# Antibody Fv variants against a bacterial BrnT family toxin

Target, a BrnT family toxin: MRIYELIWNNDRIEHIARHNVTINEVEEVCFGFSLILKAKSTGENPVYYVLGQTEAGKYLFCVVIQFQDGKGYPITARPMTDNERKRYQKWRK

Starting Fv, with heavy (HC) and light (LC) chains each numbered sequentially: VH: QVQLVQSGAEVKKPGSSVKVSCKASGGTSKHVQFNWVRQAPGQGLEWMGGILQVIGITNYAQKFQGRVTITADKSTSTAYMELSSLRSEDTAVYYCARTVYSEDDNFKPNVVWGQGTTVTVSS VL: QSVLTQPPSASGTPGQRVTISCSGSSSNKISDQINWYQQLPGTAPKLLIYDNDDRASGVPDRFSGSKSGTSASLAISGLQSEDEADYYCAARDDSTGEYVFGGGIKLTVL

All structures were modeled, and every statement about binding is a prediction drawn from those models rather than a measurement.

## Step 1. LC D51E

In the starting Fv, which served as the first template, LC Asp51 of CDR-L2 lay against target Lys40. Lengthening it to glutamate was predicted to be severely damaging. The variant could not be placed reliably on the target, so its contacts offered no explanation. Since the charge was unchanged, the extra methylene may have been hard to accommodate.

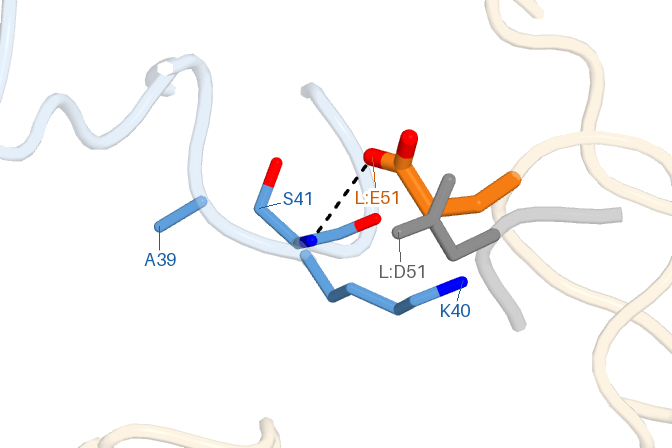
LC D51E beside target Ala39, Lys40 and Ser41, with the old side chain gray, the new one orange and target residues blue. Only one of the repeated predictions is pictured each time, with dashes for its possible hydrogen bonds; only those that persist from model to model count as bonds in the text.

## Step 2. HC V54E/LC Q33Y

HC Val54 (CDR-H2) rested on target Tyr73, while LC Gln33 (CDR-L1) contacted target Lys38 and hydrogen-bonded to the Ala39 backbone. Predicted affinity fell with the two substitutions. The glutamate only grazed target Asn9 and Tyr73, and the tyrosine kept the Lys38 contact without the backbone bond. Either loss could have contributed.

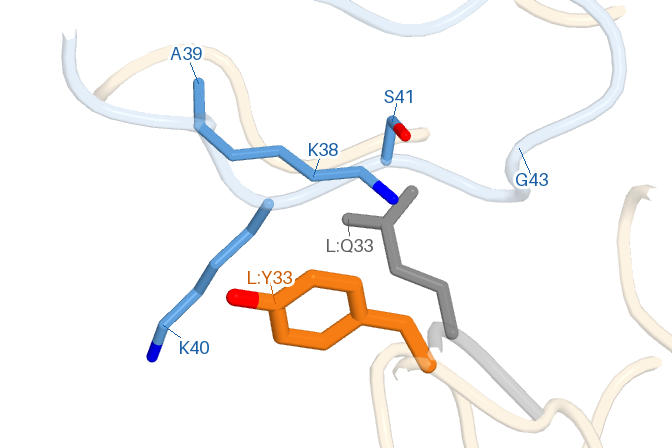
LC Q33Y with target Lys38, Ala39 and Ser41.

## Step 3. HC I55V

HC Ile55 of CDR-H2 touched target Ile7 and Tyr73. Trimming it to valine was predicted to be tolerated, and the template was left unchanged. Valine preserved both contacts and also met target Asn9, suggesting that the missing methyl group was dispensable.

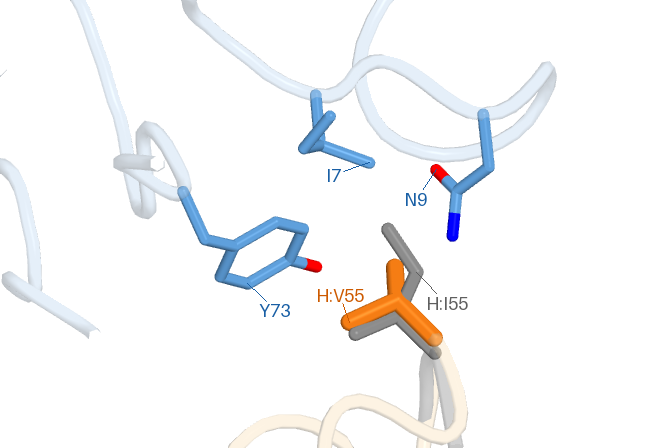
HC I55V with target Ile7, Asn9 and Tyr73.

## Step 4. LC Q33T

This step replaced only LC Gln33, the partner of target Lys38 and the Ala39 backbone. Threonine was disfavored by the calculation. It made marginal contact with target Lys38, Ser41 and Thr42, and was probably too short to reproduce the hydrogen bond of the glutamine amide.

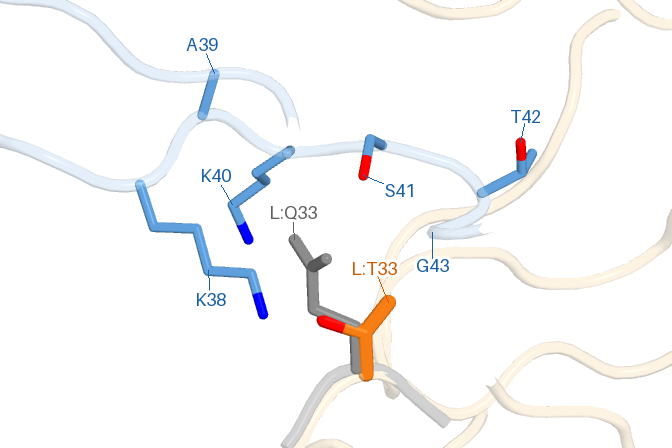
LC Q33T along target residues Lys38 to Gly43.

## Step 5. HC H31N/Q33M

Within CDR-H1, HC His31 sat against target Arg12 and Ile75, and HC Gln33 hydrogen-bonded to target Asn45. Replacing both left predicted affinity about the same, and the pair was not retained. Asparagine engaged the target only loosely, whereas methionine exchanged the hydrogen bond for contact with target Phe67. The new nonpolar contact may have offset the losses, although neither substitution was examined alone.

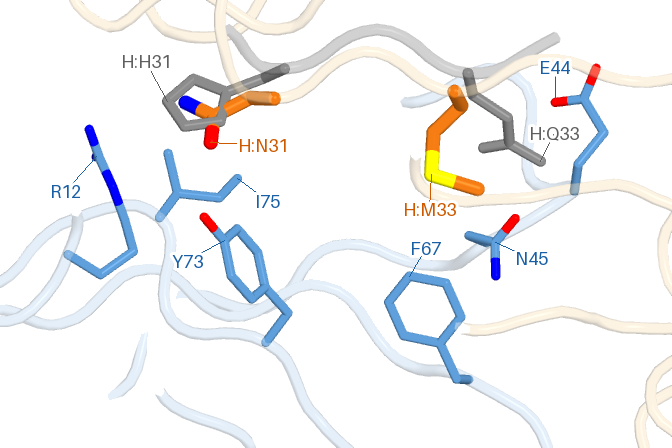
HC H31N/Q33M with target Arg12, Asn45, Phe67 and Ile75.

## Step 6. LC Q33E

LC Gln33, which spanned target Lys38 and the Ala39 backbone, was exchanged for an acid of similar shape. The substitution was predicted to destabilize the complex. Glutamate formed a salt bridge with Lys38, but the backbone hydrogen bond disappeared, as did the bridge from LC Asp32 to the same lysine. The new acid apparently took over its neighbor's partner while giving up the amide's ability to donate a hydrogen bond.

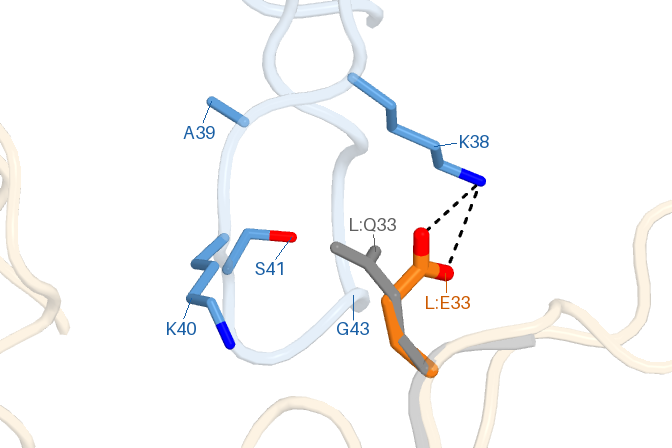
LC Q33E with target Lys38, Ala39 and Lys40.

## Step 7. HC V54I/LC Q33E

Here HC Val54, on target Tyr73, was enlarged, and LC Gln33, on target Lys38 and Ala39, again became glutamate. Predicted affinity was lower than the template's. Isoleucine retained Tyr73 and reached target Asp11, while glutamate once more displaced LC Asp32 from Lys38 and lacked the backbone bond. Given step 6, the LC substitution was the likely liability.

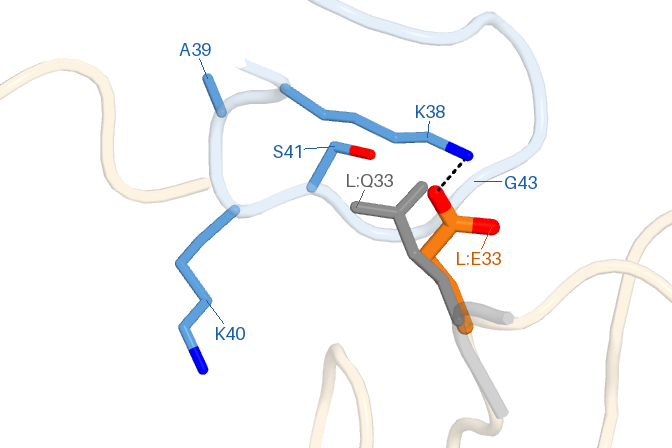
LC Q33E in the double variant, near target Lys38 and Ala39.

## Step 8. LC Q33H/D54Y

LC Gln33 engaged target Lys38 and Ala39, and LC Asp54 (CDR-L2) formed a salt bridge with target Lys40. The calculation disfavored their joint replacement. Histidine hydrogen-bonded to Lys38 rather than Ala39. Tyrosine still lay against Lys40 but could not pair with its charge, and LC Asp53 also lost its bridge to that lysine. The cost could have arisen at either site.

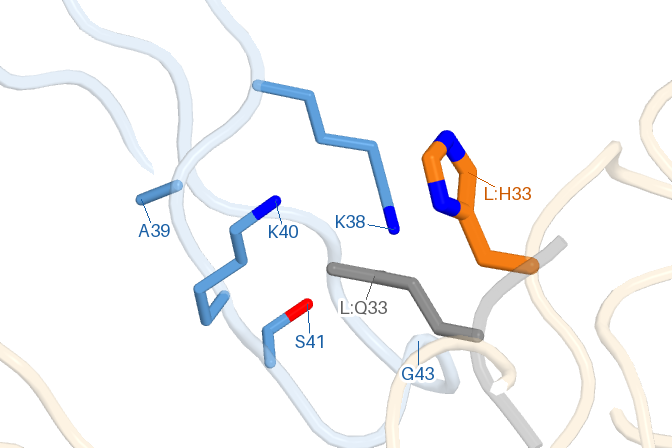
LC Q33H with target Lys38, Ala39 and Lys40.

## Step 9. HC K30R/LC D51Q

HC Lys30 (CDR-H1) formed a salt bridge with target Asp11 close to the like-charged Arg12, and LC Asp51 contacted target Lys40. Together the substitutions were predicted to be damaging. Arginine preserved both charge interactions. Glutamine kept Lys40 and bonded to the target Ser41 backbone, but the bridge from LC Asp53 to Lys40 was lost. Taken with step 1, this suggested that longer side chains fit poorly at LC position 51, though an effect of the arginine could not be excluded.

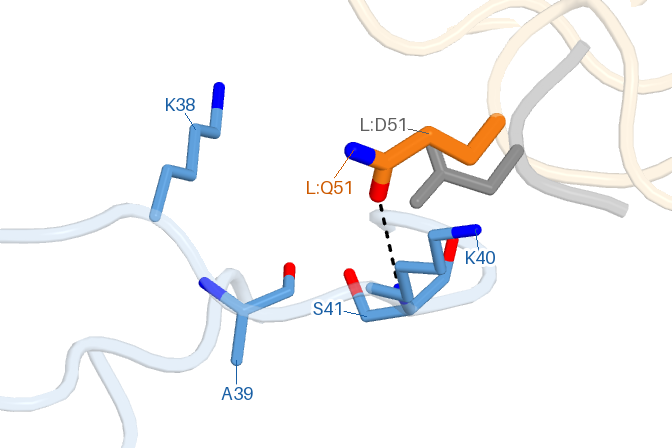
LC D51Q along target residues Lys38 to Ser41.

## Step 10. HC E103M/D105P

In CDR-H3, HC Glu103 only brushed target His15 and Thr76, and HC Asp105 had no persistent target partner. Predicted affinity rose sharply, and this variant became the template.

Methionine settled against target His15, Ile75 and Thr76, while proline lightly touched target Tyr49. HC Asn59 gained contacts with target Asn45, Phe67 and Gln68, although HC Phe107 left target Val63 and Ile75, and HC Asn106 lost its backbone bond to Tyr49. A flexible nonpolar side chain plausibly suited the Ile75 surface better than a carboxylate, and proline may have stiffened the loop. Their contributions were not separated.

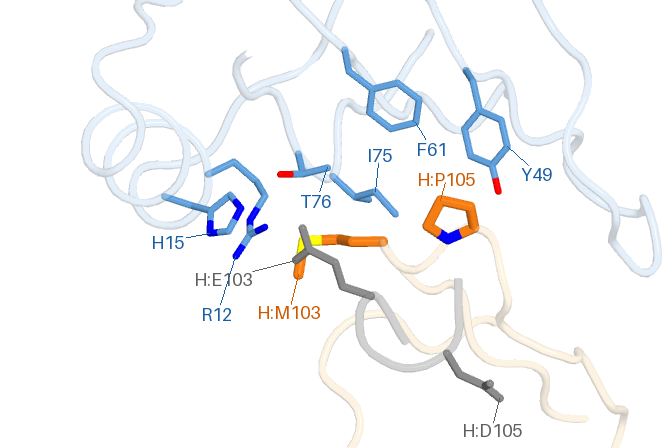
HC E103M/D105P with target His15, Tyr49, Ile75 and Thr76.

## Step 11. HC T99G

HC Thr99, at the base of CDR-H3, made only glancing contact with target Thr42. Removal of its side chain was predicted to be tolerated, with no clear gain, and was not carried forward. Glycine had no lasting target contact, while HC Gln33, Asn35 and Trp47 picked up target Glu44 and some CDR-H2 contacts lapsed. The threonine probably contributed little directly.

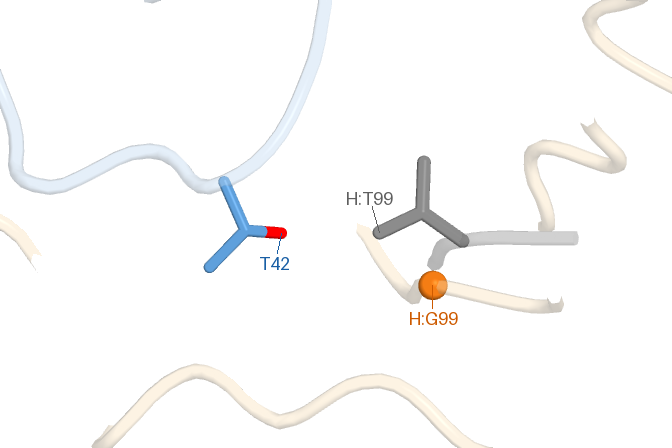
HC T99G beside target Thr42.

## Step 12. HC H31D

In the current template, HC His31 lay against target Arg12, Tyr73 and Ile75. With aspartate, predicted affinity was essentially unchanged, so histidine was kept. A salt bridge to Arg12 replaced the ring's packing, apparently an even trade.

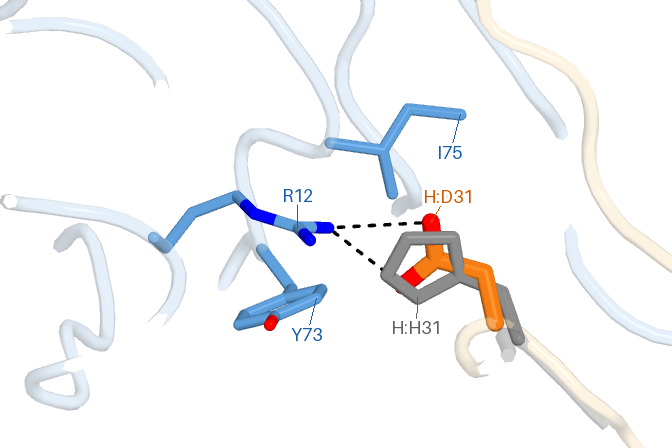
HC H31D with target Arg12, Tyr73 and Ile75.

## Step 13. HC I57K

HC Ile57 of CDR-H2 contacted target Ile7 and Phe67. Lysine was predicted to stabilize the complex and was incorporated into the template. It gave up Ile7 but stayed on Phe67 and formed a salt bridge with target Asp69. Its methylene chain probably supplied enough nonpolar surface for the ring while its amine reached the nearby acid.

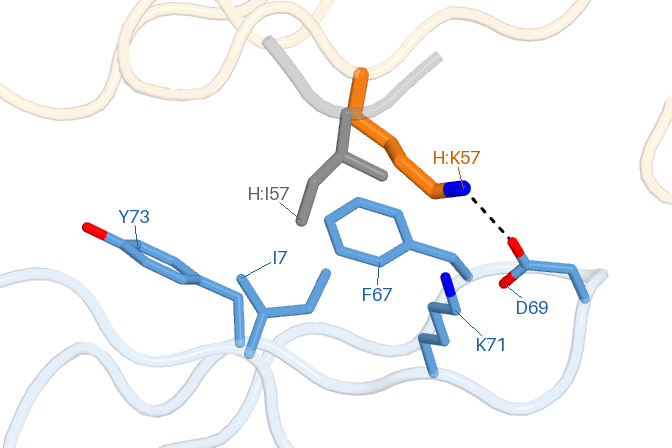
HC I57K with target Ile7, Phe67 and Asp69.

## Step 14. HC K57I/T99L

HC Lys57, the partner of target Phe67 and Asp69, was returned to isoleucine, and HC Thr99, which skimmed target Thr42 and Glu44, became leucine. Predicted affinity fell, and the template stood. Isoleucine contacted target Ile7, Phe67 and Tyr73, and leucine remained as peripheral as threonine. Loss of the Asp69 salt bridge was the likeliest cause in light of step 13, although leucine may also have contributed.

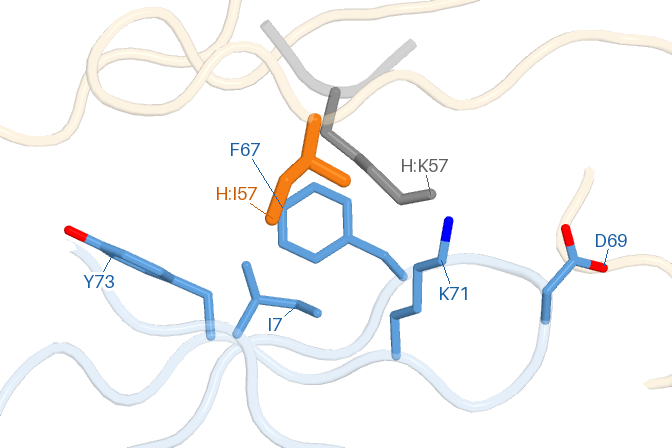
HC K57I with target Ile7, Phe67, Asp69 and Tyr73.

## Step 15. HC I55Y/LC D32R

HC Ile55 rested on target Phe67 and Tyr73, and LC Asp32 (CDR-L1) paired with target Lys38. The combination was strongly disfavored by the calculation and was set aside. Tyrosine bonded to the backbones of target Ile7 and Pro74 and spread across Trp8, Asn9, Arg12, Tyr73 and Pro74. Arginine found no stable partner, and HC Lys30 lost its bridge to target Asp11. Charge reversal beside Lys38, rearrangement around the bulky ring, or both may have outweighed the added contacts.

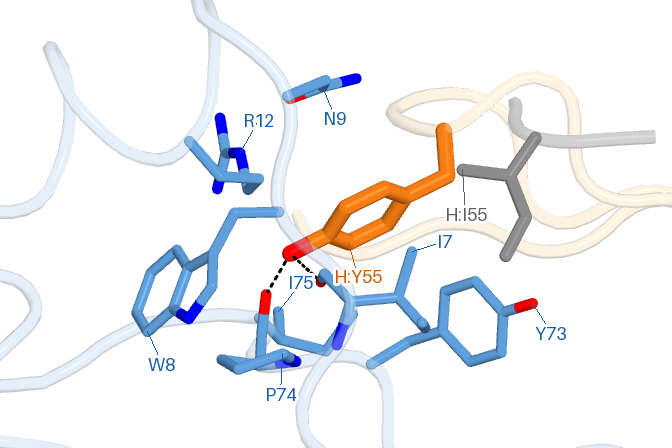
HC I55Y with target Ile7, Trp8, Asn9, Arg12, Tyr73 and Pro74.

## Final design and target preferences

The best design was that of step 13, carrying HC I57K/E103M/D105P with an unchanged LC. Its complex was modeled with confidence, and its predicted affinity was much higher than that of the starting Fv.

Final Fv: VH: QVQLVQSGAEVKKPGSSVKVSCKASGGTSKHVQFNWVRQAPGQGLEWMGGILQVIGKTNYAQKFQGRVTITADKSTSTAYMELSSLRSEDTAVYYCARTVYSMDPNFKPNVVWGQGTTVTVSS VL: QSVLTQPPSASGTPGQRVTISCSGSSSNKISDQINWYQQLPGTAPKLLIYDNDDRASGVPDRFSGSKSGTSASLAISGLQSEDEADYYCAARDDSTGEYVFGGGIKLTVL

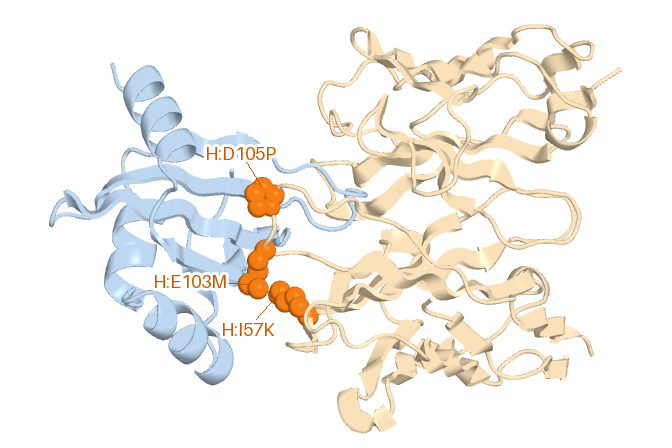
The final complex, with the target pale blue, the Fv pale orange and side chains differing from the start as orange spheres.

On the HC side, the predictions favored nonpolar coverage of target Phe67, Tyr73 and Ile75, bordered by salt bridges. HC Leu52, Val54 and Ile55 covered the aromatic rings, and HC Tyr101 engaged target Asn45, Val47 and Ile65. HC Met103 and Pro105 were jointly preferred to two acids, and HC Lys57 combined packing with a charge complementary to target Asp69. HC positions 31 and 99 were more permissive.

Along target Lys38 to Thr42, the predictions favored retaining specific polar partners: glutamine at LC position 33 for the Ala39 backbone, a short aspartate at LC 51, and probably acids at LC 32 and 54 for the two lysines. They argued against replacing LC Gln33, even to gain a salt bridge, and against lengthening LC Asp51. From paired substitutions only, they also cautioned against a positive charge at LC 32, an acid at HC 54 and a bulky ring at HC 55.